An arginine side chain projects from a loop at one end of the binding site on the target, a CN hydrolase domain-containing protein from an unclassified Streptomyces. The binder set against it is a 65-residue miniprotein. All structures here are computed, and every statement about binding comes from a prediction for the interface rather than a measurement.

Target sequence: MSTITGSFITVGVLNRYECEFPPLHQYLAEHGAQIVLGPTAADGHFRLADGTMSRVPYQDATRHIIPAMASVWRLFVAYANRRGWEQVPAGAWQYQGNSGIWGPDGEPRVVATAEDRHQGCLLIADCLPVAIPPFSPEGHHLTDNRLALNPVLRPAR

Starting binder sequence: MRVRIIVVQSDGSEEEFERLMREAFARAREAAPDPDAQININANPDGGVAAAPIPSSSSSDDDDR

Structure prediction before any mutation:
Amino acid sequence: MSTITGSFITVGVLNRYECEFPPLHQYLAEHGAQIVLGPTAADGHFRLADGTMSRVPYQDATRHIIPAMASVWRLFVAYANRRGWEQVPAGAWQYQGNSGIWGPDGEPRVVATAEDRHQGCLLIADCLPVAIPPFSPEGHHLTDNRLALNPVLRPAR
Amino acid sequence: MRVRIIVVQSDGSEEEFERLMREAFARAREAAPDPDAQININANPDGGVAAAPIPSSSSSDDDDR
């Protein structure tokens, strides 16, 4: 005989470009999400059929935006991008291969390396049960930003 | 409760995606020495997501066993 007691961590999903919008992370966090999964296909370059590169690389969201959203909203944020090339009639897209997992302290748990652009990879993070993001007595940051002080983003009742 | 998050980075081909997904499911099962662990798989061949808690027989939560 066993007693089964459990809780689930609420998961939010922000598809593609949505991962780059702070209000969407806030909305999910305010509705109880502690994990955000961000599947995307963010290109870096486009190579024309003649082999020349045709545009400035798309900005890497994982340098600033993703870590900041994880830190500000006390989320685990998992960013799953593609790697390699996608062929189209006019040329090929090169994807950034910049996948990773960030914790609620804004720090990476694991990020794809430059070598991962040459082969597929799995990135895995085991998160111990810390049910609540870090709390500082000097700063009630989560309470002030997330739950108590932003009524514009609360759902209407 | 322990949470495992798995991110799949593929080139979008069926071959690489299927291989990585098989490995991801194997790693998910391997991770669950704790029957209450929640497993989340995030994969993007087309911007899709495969996130599933491990089911439980005793609660409304999907990941509780």
């Amino acid at each position: 005989m066993s007693t089964i007691t459990g809780s689930f961590i609420t998961v939010g999903v922000l598809n593609r470009y949505e991962c780059e919008f702070p209000p969407l992370h806030q909305y999910l966090a305010e509705h109880g999400a502690q994990i955000v999964l961000g599947p995307t296909a963010a290109d870096g370059h486009f190579r024309l059929a003649d082999g020349t590169m045709s545009r400035v690389p798309y900005q890497d969201a994982t340098r600033h935006i993703i870590p900041a959203m994880a830190s500000v909203w006390r989320l685990f944020v998992a960013y799953a991008n593609r790697r390699g090339w996608e062929q189209v009639p006019a040329g090929a897209w090169q994807y950034q291969g910049n996948s990773g997992i960030w914790g609620p302290d804004g720090e990476p748990r694991v990020v794809a390396t430059a070598e991962d652009r040459h082969q597929g990879c799995l990135l895995i993070a085991d998160c111990l049960p810390v049910a609540i993001p870090p709390f500082s007595p000097e700063g009630h940051h989560l309470t002030d930003n997330r739950l108590a002080l932003n009524p514009v983003l609360r759902p209407a009742r | 409760m322990r949470v495992r998050i798995i991110v799949v980075q593929s080139d979008g081909s069926e071959e690489e995606f299927e291989r990585l997904m098989r490995e991801a499911f194997a790693r998910a099962r391997e991770a669950a020495p704790d029957p209450d662990a929640q497993i989340n798989i995030n994969a993007n061949p087309d911007g899709g997501v495969a996130a599933a808690p491990i089911p439980s027989s005793s609660s409304s939560d999907d990941d509780d066993r």

The arginine is target R83, which forms salt bridges with binder D11 and E16. The binder's first strand pairs through its backbone with the target strand running from C121 to C127, and its first helix lies over target L122 and I124. Each step modifies the running best, initially this starting design.

The first step combines N44S and D46E, and the variant is predicted to bind about as strongly as the running best. Binder N44, in a loop, lies against target P39 and T40 and hydrogen-bonds to the T40 backbone, whereas serine makes only glancing contacts. Position 46 grazes target R16 with either acid. The lost hydrogen bond appears dispensable, and the starting design stays.

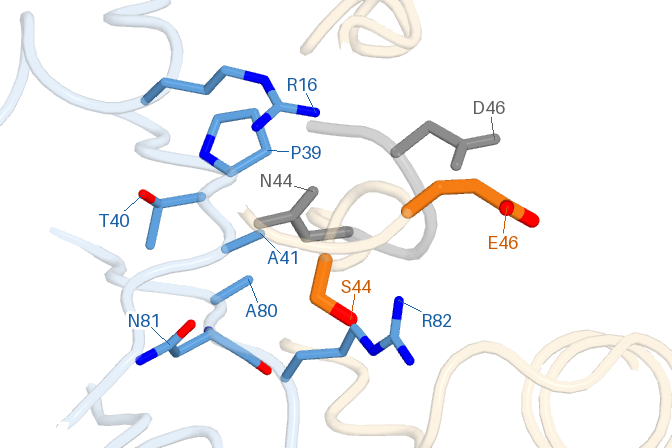
N44S and D46E near target R16, P39, T40 and R82, with old side chains in gray, new ones in orange and target residues in blue. Throughout, dashed lines are the polar contacts of just the one model drawn; the description keeps to bonds found in a majority of the models.

With D11N, computed affinity roughly matches the running best. The neutral amide gives up this loop's salt bridge to target R83, but retains contact with it and a backbone hydrogen bond to target R82. Binder E16 still pairs with R83, which may make a second acid unnecessary. The replacement is not retained.

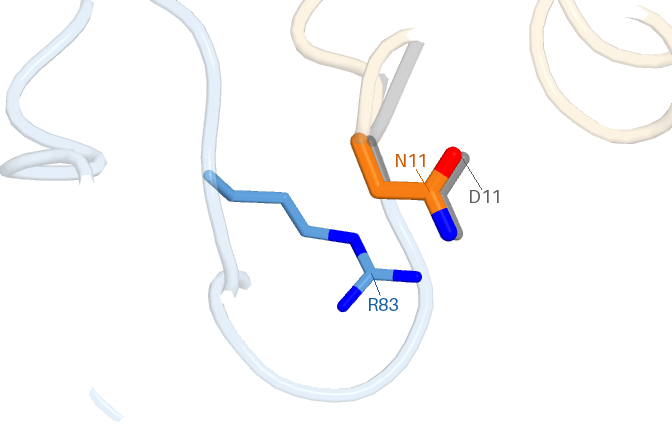
D11N beside target R83.

I5V with A24E is expected to leave the complex essentially unchanged in strength. On the first strand, the shorter valine loses target I35 and F76, keeps I101 and meets C127, while the helix residue at 24 touches target L122 in either form. The pose shifts, and new contacts from binder I39 and I41 to target L37 may compensate. Neither replacement is kept.

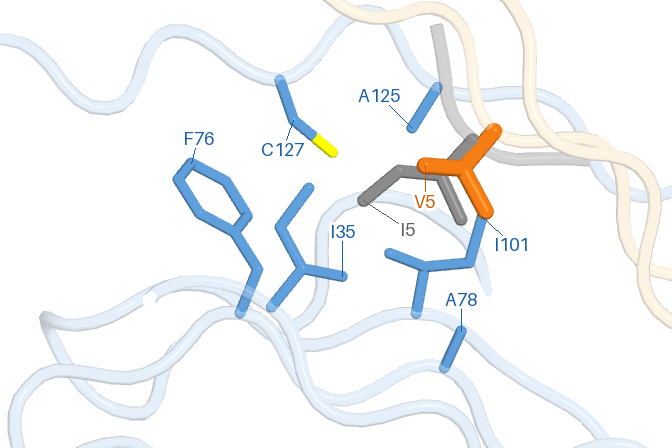
I5V among target I35, F76, I101 and C127.

Following V49A, the binder is predicted to bind about as strongly as before. Valine on the third strand rests against target V13 and P39, and alanine makes no persistent contact. That nonpolar patch seems to contribute little in this pose, and the running best stands.

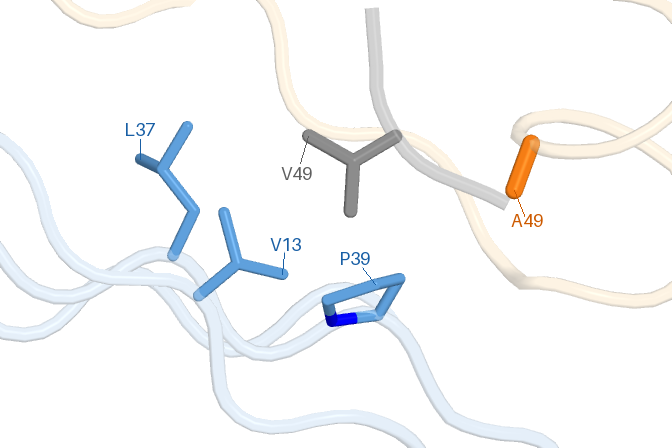
V49A near target V13, L37 and P39.

When P33G and N44D are assessed together, the variant is predicted to bind more strongly than the running best. Loop position 33 has no lasting target contact before or after, and D44 leaves target P39 and T40 to graze R16. The pose shifts, bringing binder R2 against target C127 and L128, and binder R4 into closer contact with target D126. A more flexible loop or an acid near an arginine could be responsible, but the two cannot be separated. Both are carried forward.

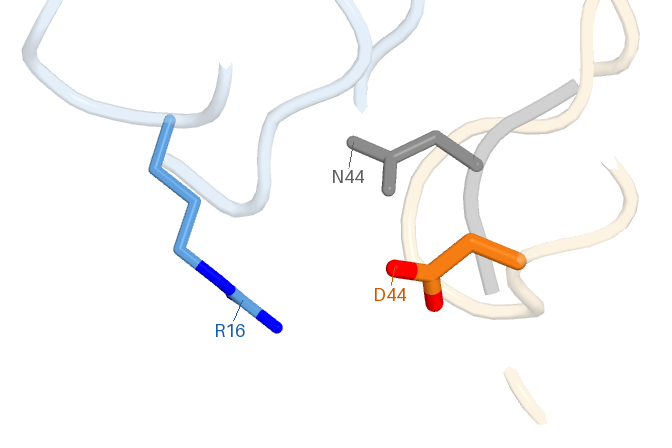
N44D near target R16, with the old binder laid onto the new pose.

For R2M with R4D, modelled affinity falls far below the running best. Methionine preserves the contacts of position 2 with target C127 and L128. On the first strand, however, the salt bridge from R4 to target D126 gives way to two negative charges close together. Repulsion is the likeliest cause, although R2M may contribute, and both are discarded.

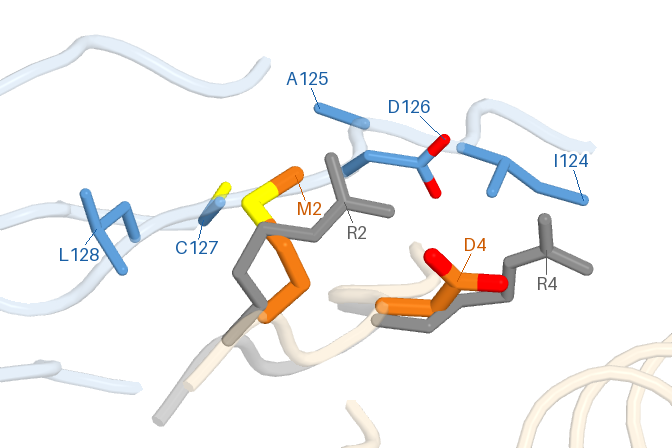
R2M and R4D along target I124 to L128, including D126.

G48Q is expected to weaken the complex. The loop glycine brushes target A80, while glutamine finds no stable partner, and nearby binder D46 loses a salt bridge to target R16. The loop may depend on a backbone shape that glycine adopts more easily, and G48 stays.

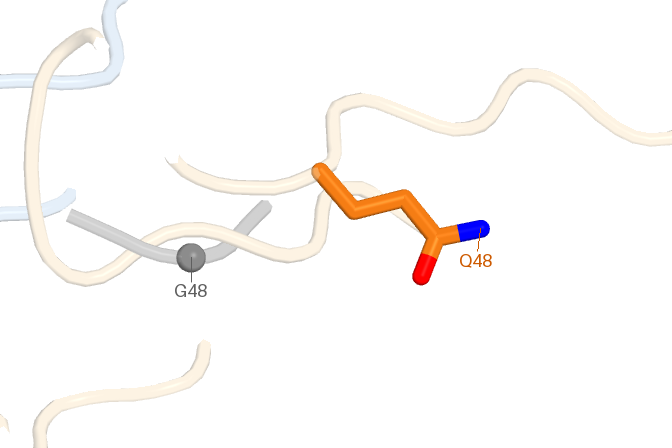
G48Q, with the old binder laid onto the new pose and no target residue close enough to be drawn.

Following A24F and S59M, predicted binding is much as before. The aromatic ring on the helix makes fuller contact with target L122 than alanine does, but binder L20 loses its own contact there, suggesting a simple exchange. Position 59, in the tail, stays clear of the target. The pair is set aside.

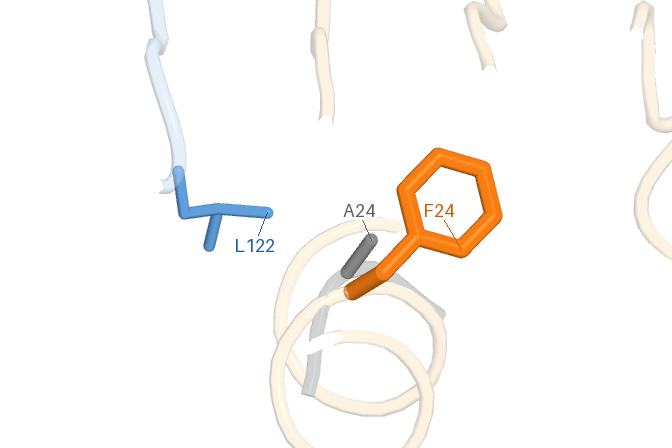
A24F beside target L122.

Assessed alone, I5L is predicted to bind about as well as the running best. Leucine keeps the contacts with target I35, I101 and C127 and the backbone hydrogen bond to A125, and also reaches F76. This hydrophobic pocket appears to accept either isomer, and isoleucine remains.

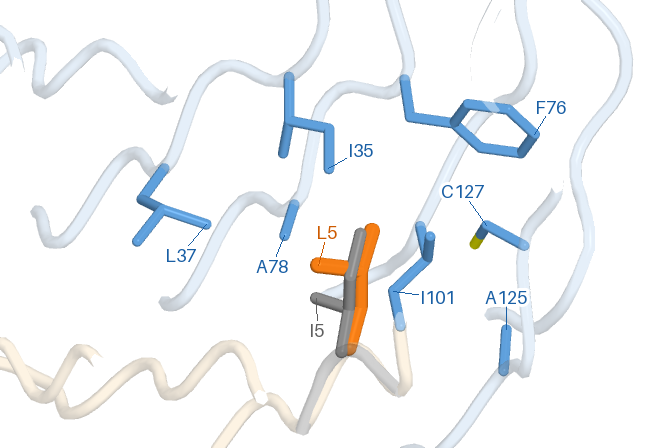
I5L among target I35, F76, I101 and C127.

With S10P and L20Q, computed affinity drops sharply. Binder S10, just beyond the first strand, shares a backbone hydrogen bond with target R83 that is lost with proline, a residue lacking an amide hydrogen. On the helix, polar glutamine only skims target G120 and L122, where leucine sits snugly. The pose shifts, and binder D11 and E16 lose their respective bonds to the target R82 backbone and R83. Either replacement could drive the loss, and neither is kept.

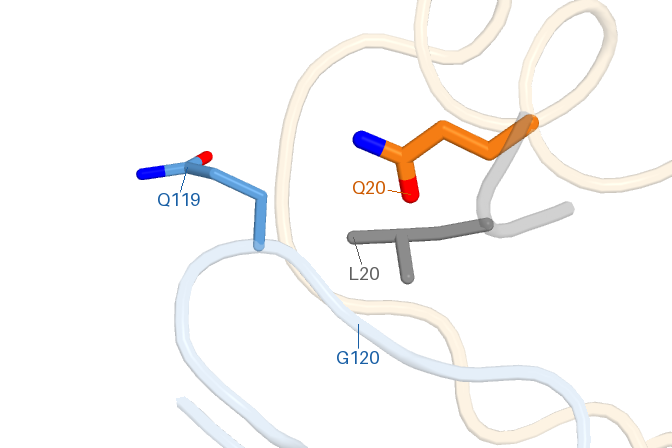
L20Q near target Q119 and G120, with the old binder laid onto the new pose.

V7W is expected to weaken the complex greatly. Valine on the first strand fits among target A78, A80, I101 and L123. Tryptophan keeps the backbone pairing with L123, but loses I101 and spreads toward L37 and Y79, while binder V49 loses target L37. The ring is probably too large for the space, so valine stays.

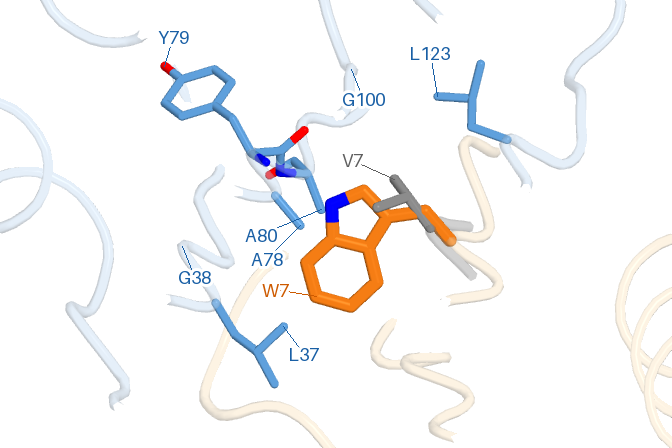
V7W among target L37, A78, Y79, A80 and L123.

Following A51I, the binder is predicted to bind more strongly. Alanine on the third strand has no sustained target contact, whereas isoleucine reaches target F8, V11 and I35. Binder V3 and N40 also gain contact with F8, although M1 and V3 lose target I9. The longer nonpolar side chain plausibly covers a hydrophobic patch that alanine leaves unfilled. This variant becomes the running best.

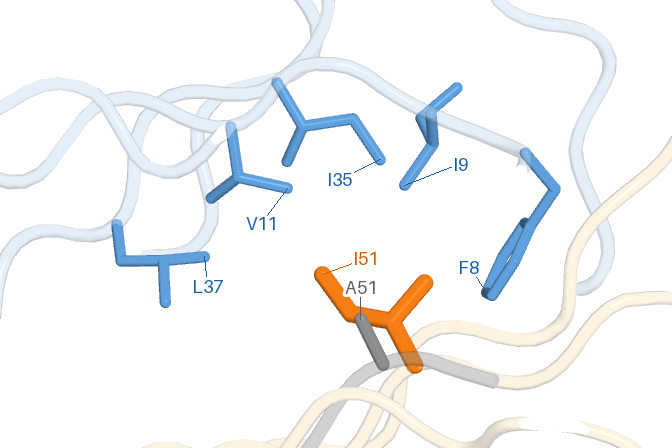
A51I beside target F8, V11 and I35.

The variant carrying D46E and G47A is predicted to bind less strongly than the running best. Binder D46 now forms salt bridges with target R16 and R82, while glutamate merely touches R82. Alanine at 47 meets target P39 and A80 more fully than glycine does, and binder D44 picks up a bridge to R16, without rescuing the variant. D46E may cost more here than in the first step, when position 46 had no bridges to lose, but G47A could also be responsible. Both are dropped.

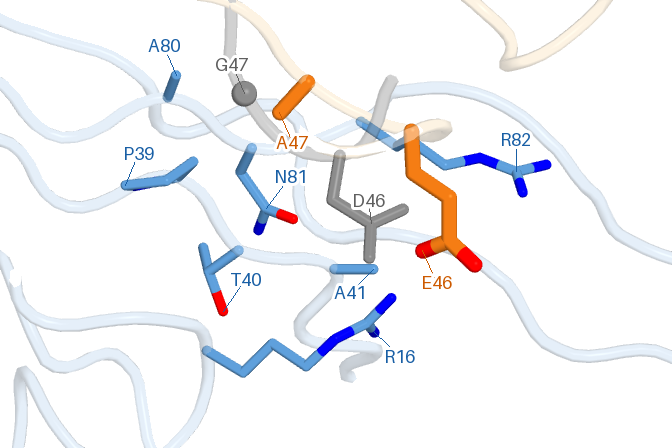
D46E and G47A near target R16, P39, A80 and R82.

With I5Y, modelled affinity is far lower than that of the running best. Tyrosine keeps the backbone bond to target A125, but loses F76 and I101 and touches L37 instead, and binder I51 loses target I35. A pocket that tolerates valine and leucine seems unable to house a large ring with a polar tip. Isoleucine is retained.

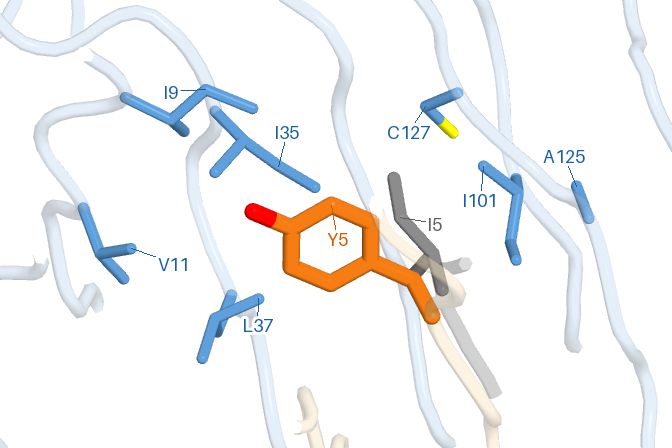
I5Y among target I35, L37, I101 and C127.

R4E with R27H is expected to weaken the complex. Glutamate forfeits the salt bridge and places a like charge beside target D126, while histidine on the helix maintains the contact of R27 with target I124. The parallel with R4D points to charge reversal, though neither acid is tested alone. The running best is unchanged.

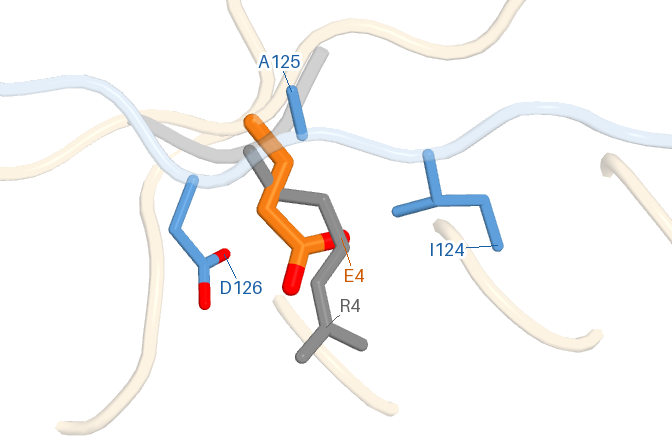
R4E beside target I124, A125 and D126.

Following G47Y, predicted binding is weaker. Where the loop glycine just reaches target P39 and A80, tyrosine lies against both, adds T40 and A41, and hydrogen-bonds to R16. These local gains do not explain the result. Elsewhere, binder V3 and N40 lose target F8 and binder I5 loses target F76, as also happens in the G47A variant, so a side chain here may unsettle the wider fit. Glycine stays.

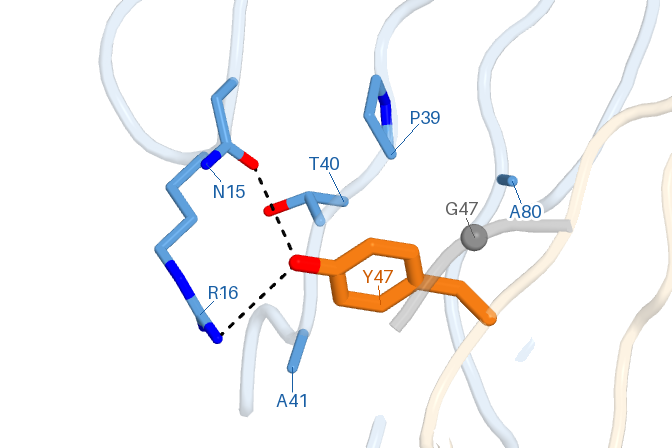
G47Y near target R16, P39, T40, A41 and A80.

Assessed on its own, D46Y is predicted to bind less strongly than the running best. Tyrosine touches target A41 and R82 but cannot reproduce the aspartate's salt bridges to R16 and R82, and binder N40 and I51 lose target F8. A short acid appears better suited to these arginines, and D46 is kept.

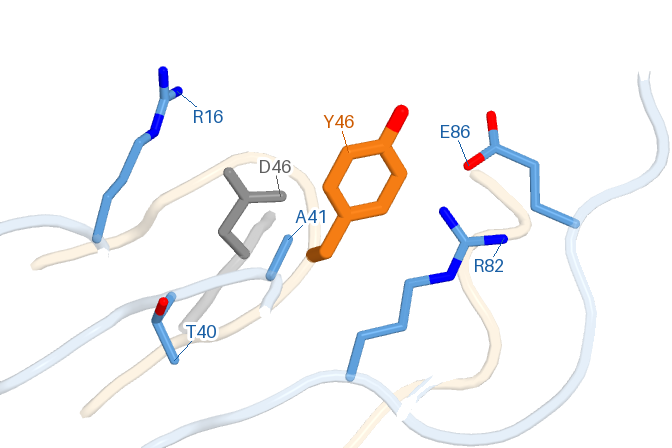
D46Y near target R16, A41 and R82.

With D64W and R65H, computed affinity is about level with the running best. At the tip of the tail, binder D64 lies against target L128 and R65 brushes it, while neither new residue holds any contact. The tail seems to add little, and the pair is not adopted.

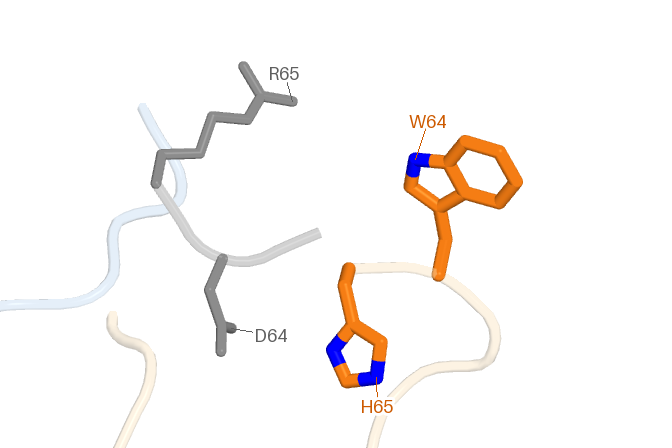
D64W and R65H, with the old binder laid onto the new pose and no target residue close enough to be drawn.

The best design overall carries P33G, N44D and A51I. It is predicted to bind far more strongly than the starting design, and its interface is modelled with confidence.

Final binder sequence: MRVRIIVVQSDGSEEEFERLMREAFARAREAAGDPDAQININADPDGGVAIAPIPSSSSSDDDDR

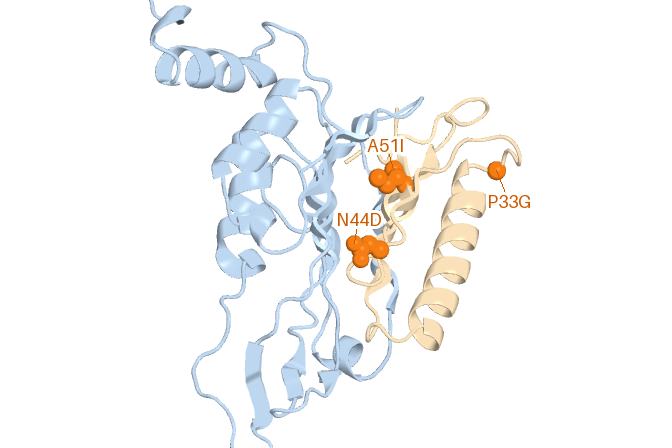
The final complex, with the target in pale blue, the binder in pale orange and side chains that differ from the start as orange spheres.

For this target, the predictions favor a binder strand paired along target C121 to C127, with aliphatic side chains of modest size at binder positions 5 and 7. Aromatic rings at these buried positions bring large predicted losses. Isoleucine at binder 51, covering target F8, V11 and I35, is the only replacement shown to improve predicted binding by itself.

Around this core, the predictions favor complementary charges: arginine rather than an acid at binder 4, opposite target D126, and aspartate at binder 46, by target R16 and R82. Glycines at binder 47 and 48 are best preserved, even where a larger residue offers more contact. Binder S10, bonded to the target R83 backbone, and L20, against target L122, are also worth keeping, while G33 and D44 are favored as a pair; in both cases the evidence is joint. Binder positions 11, 24 and 49 and the tail appear more forgiving in the backgrounds tested.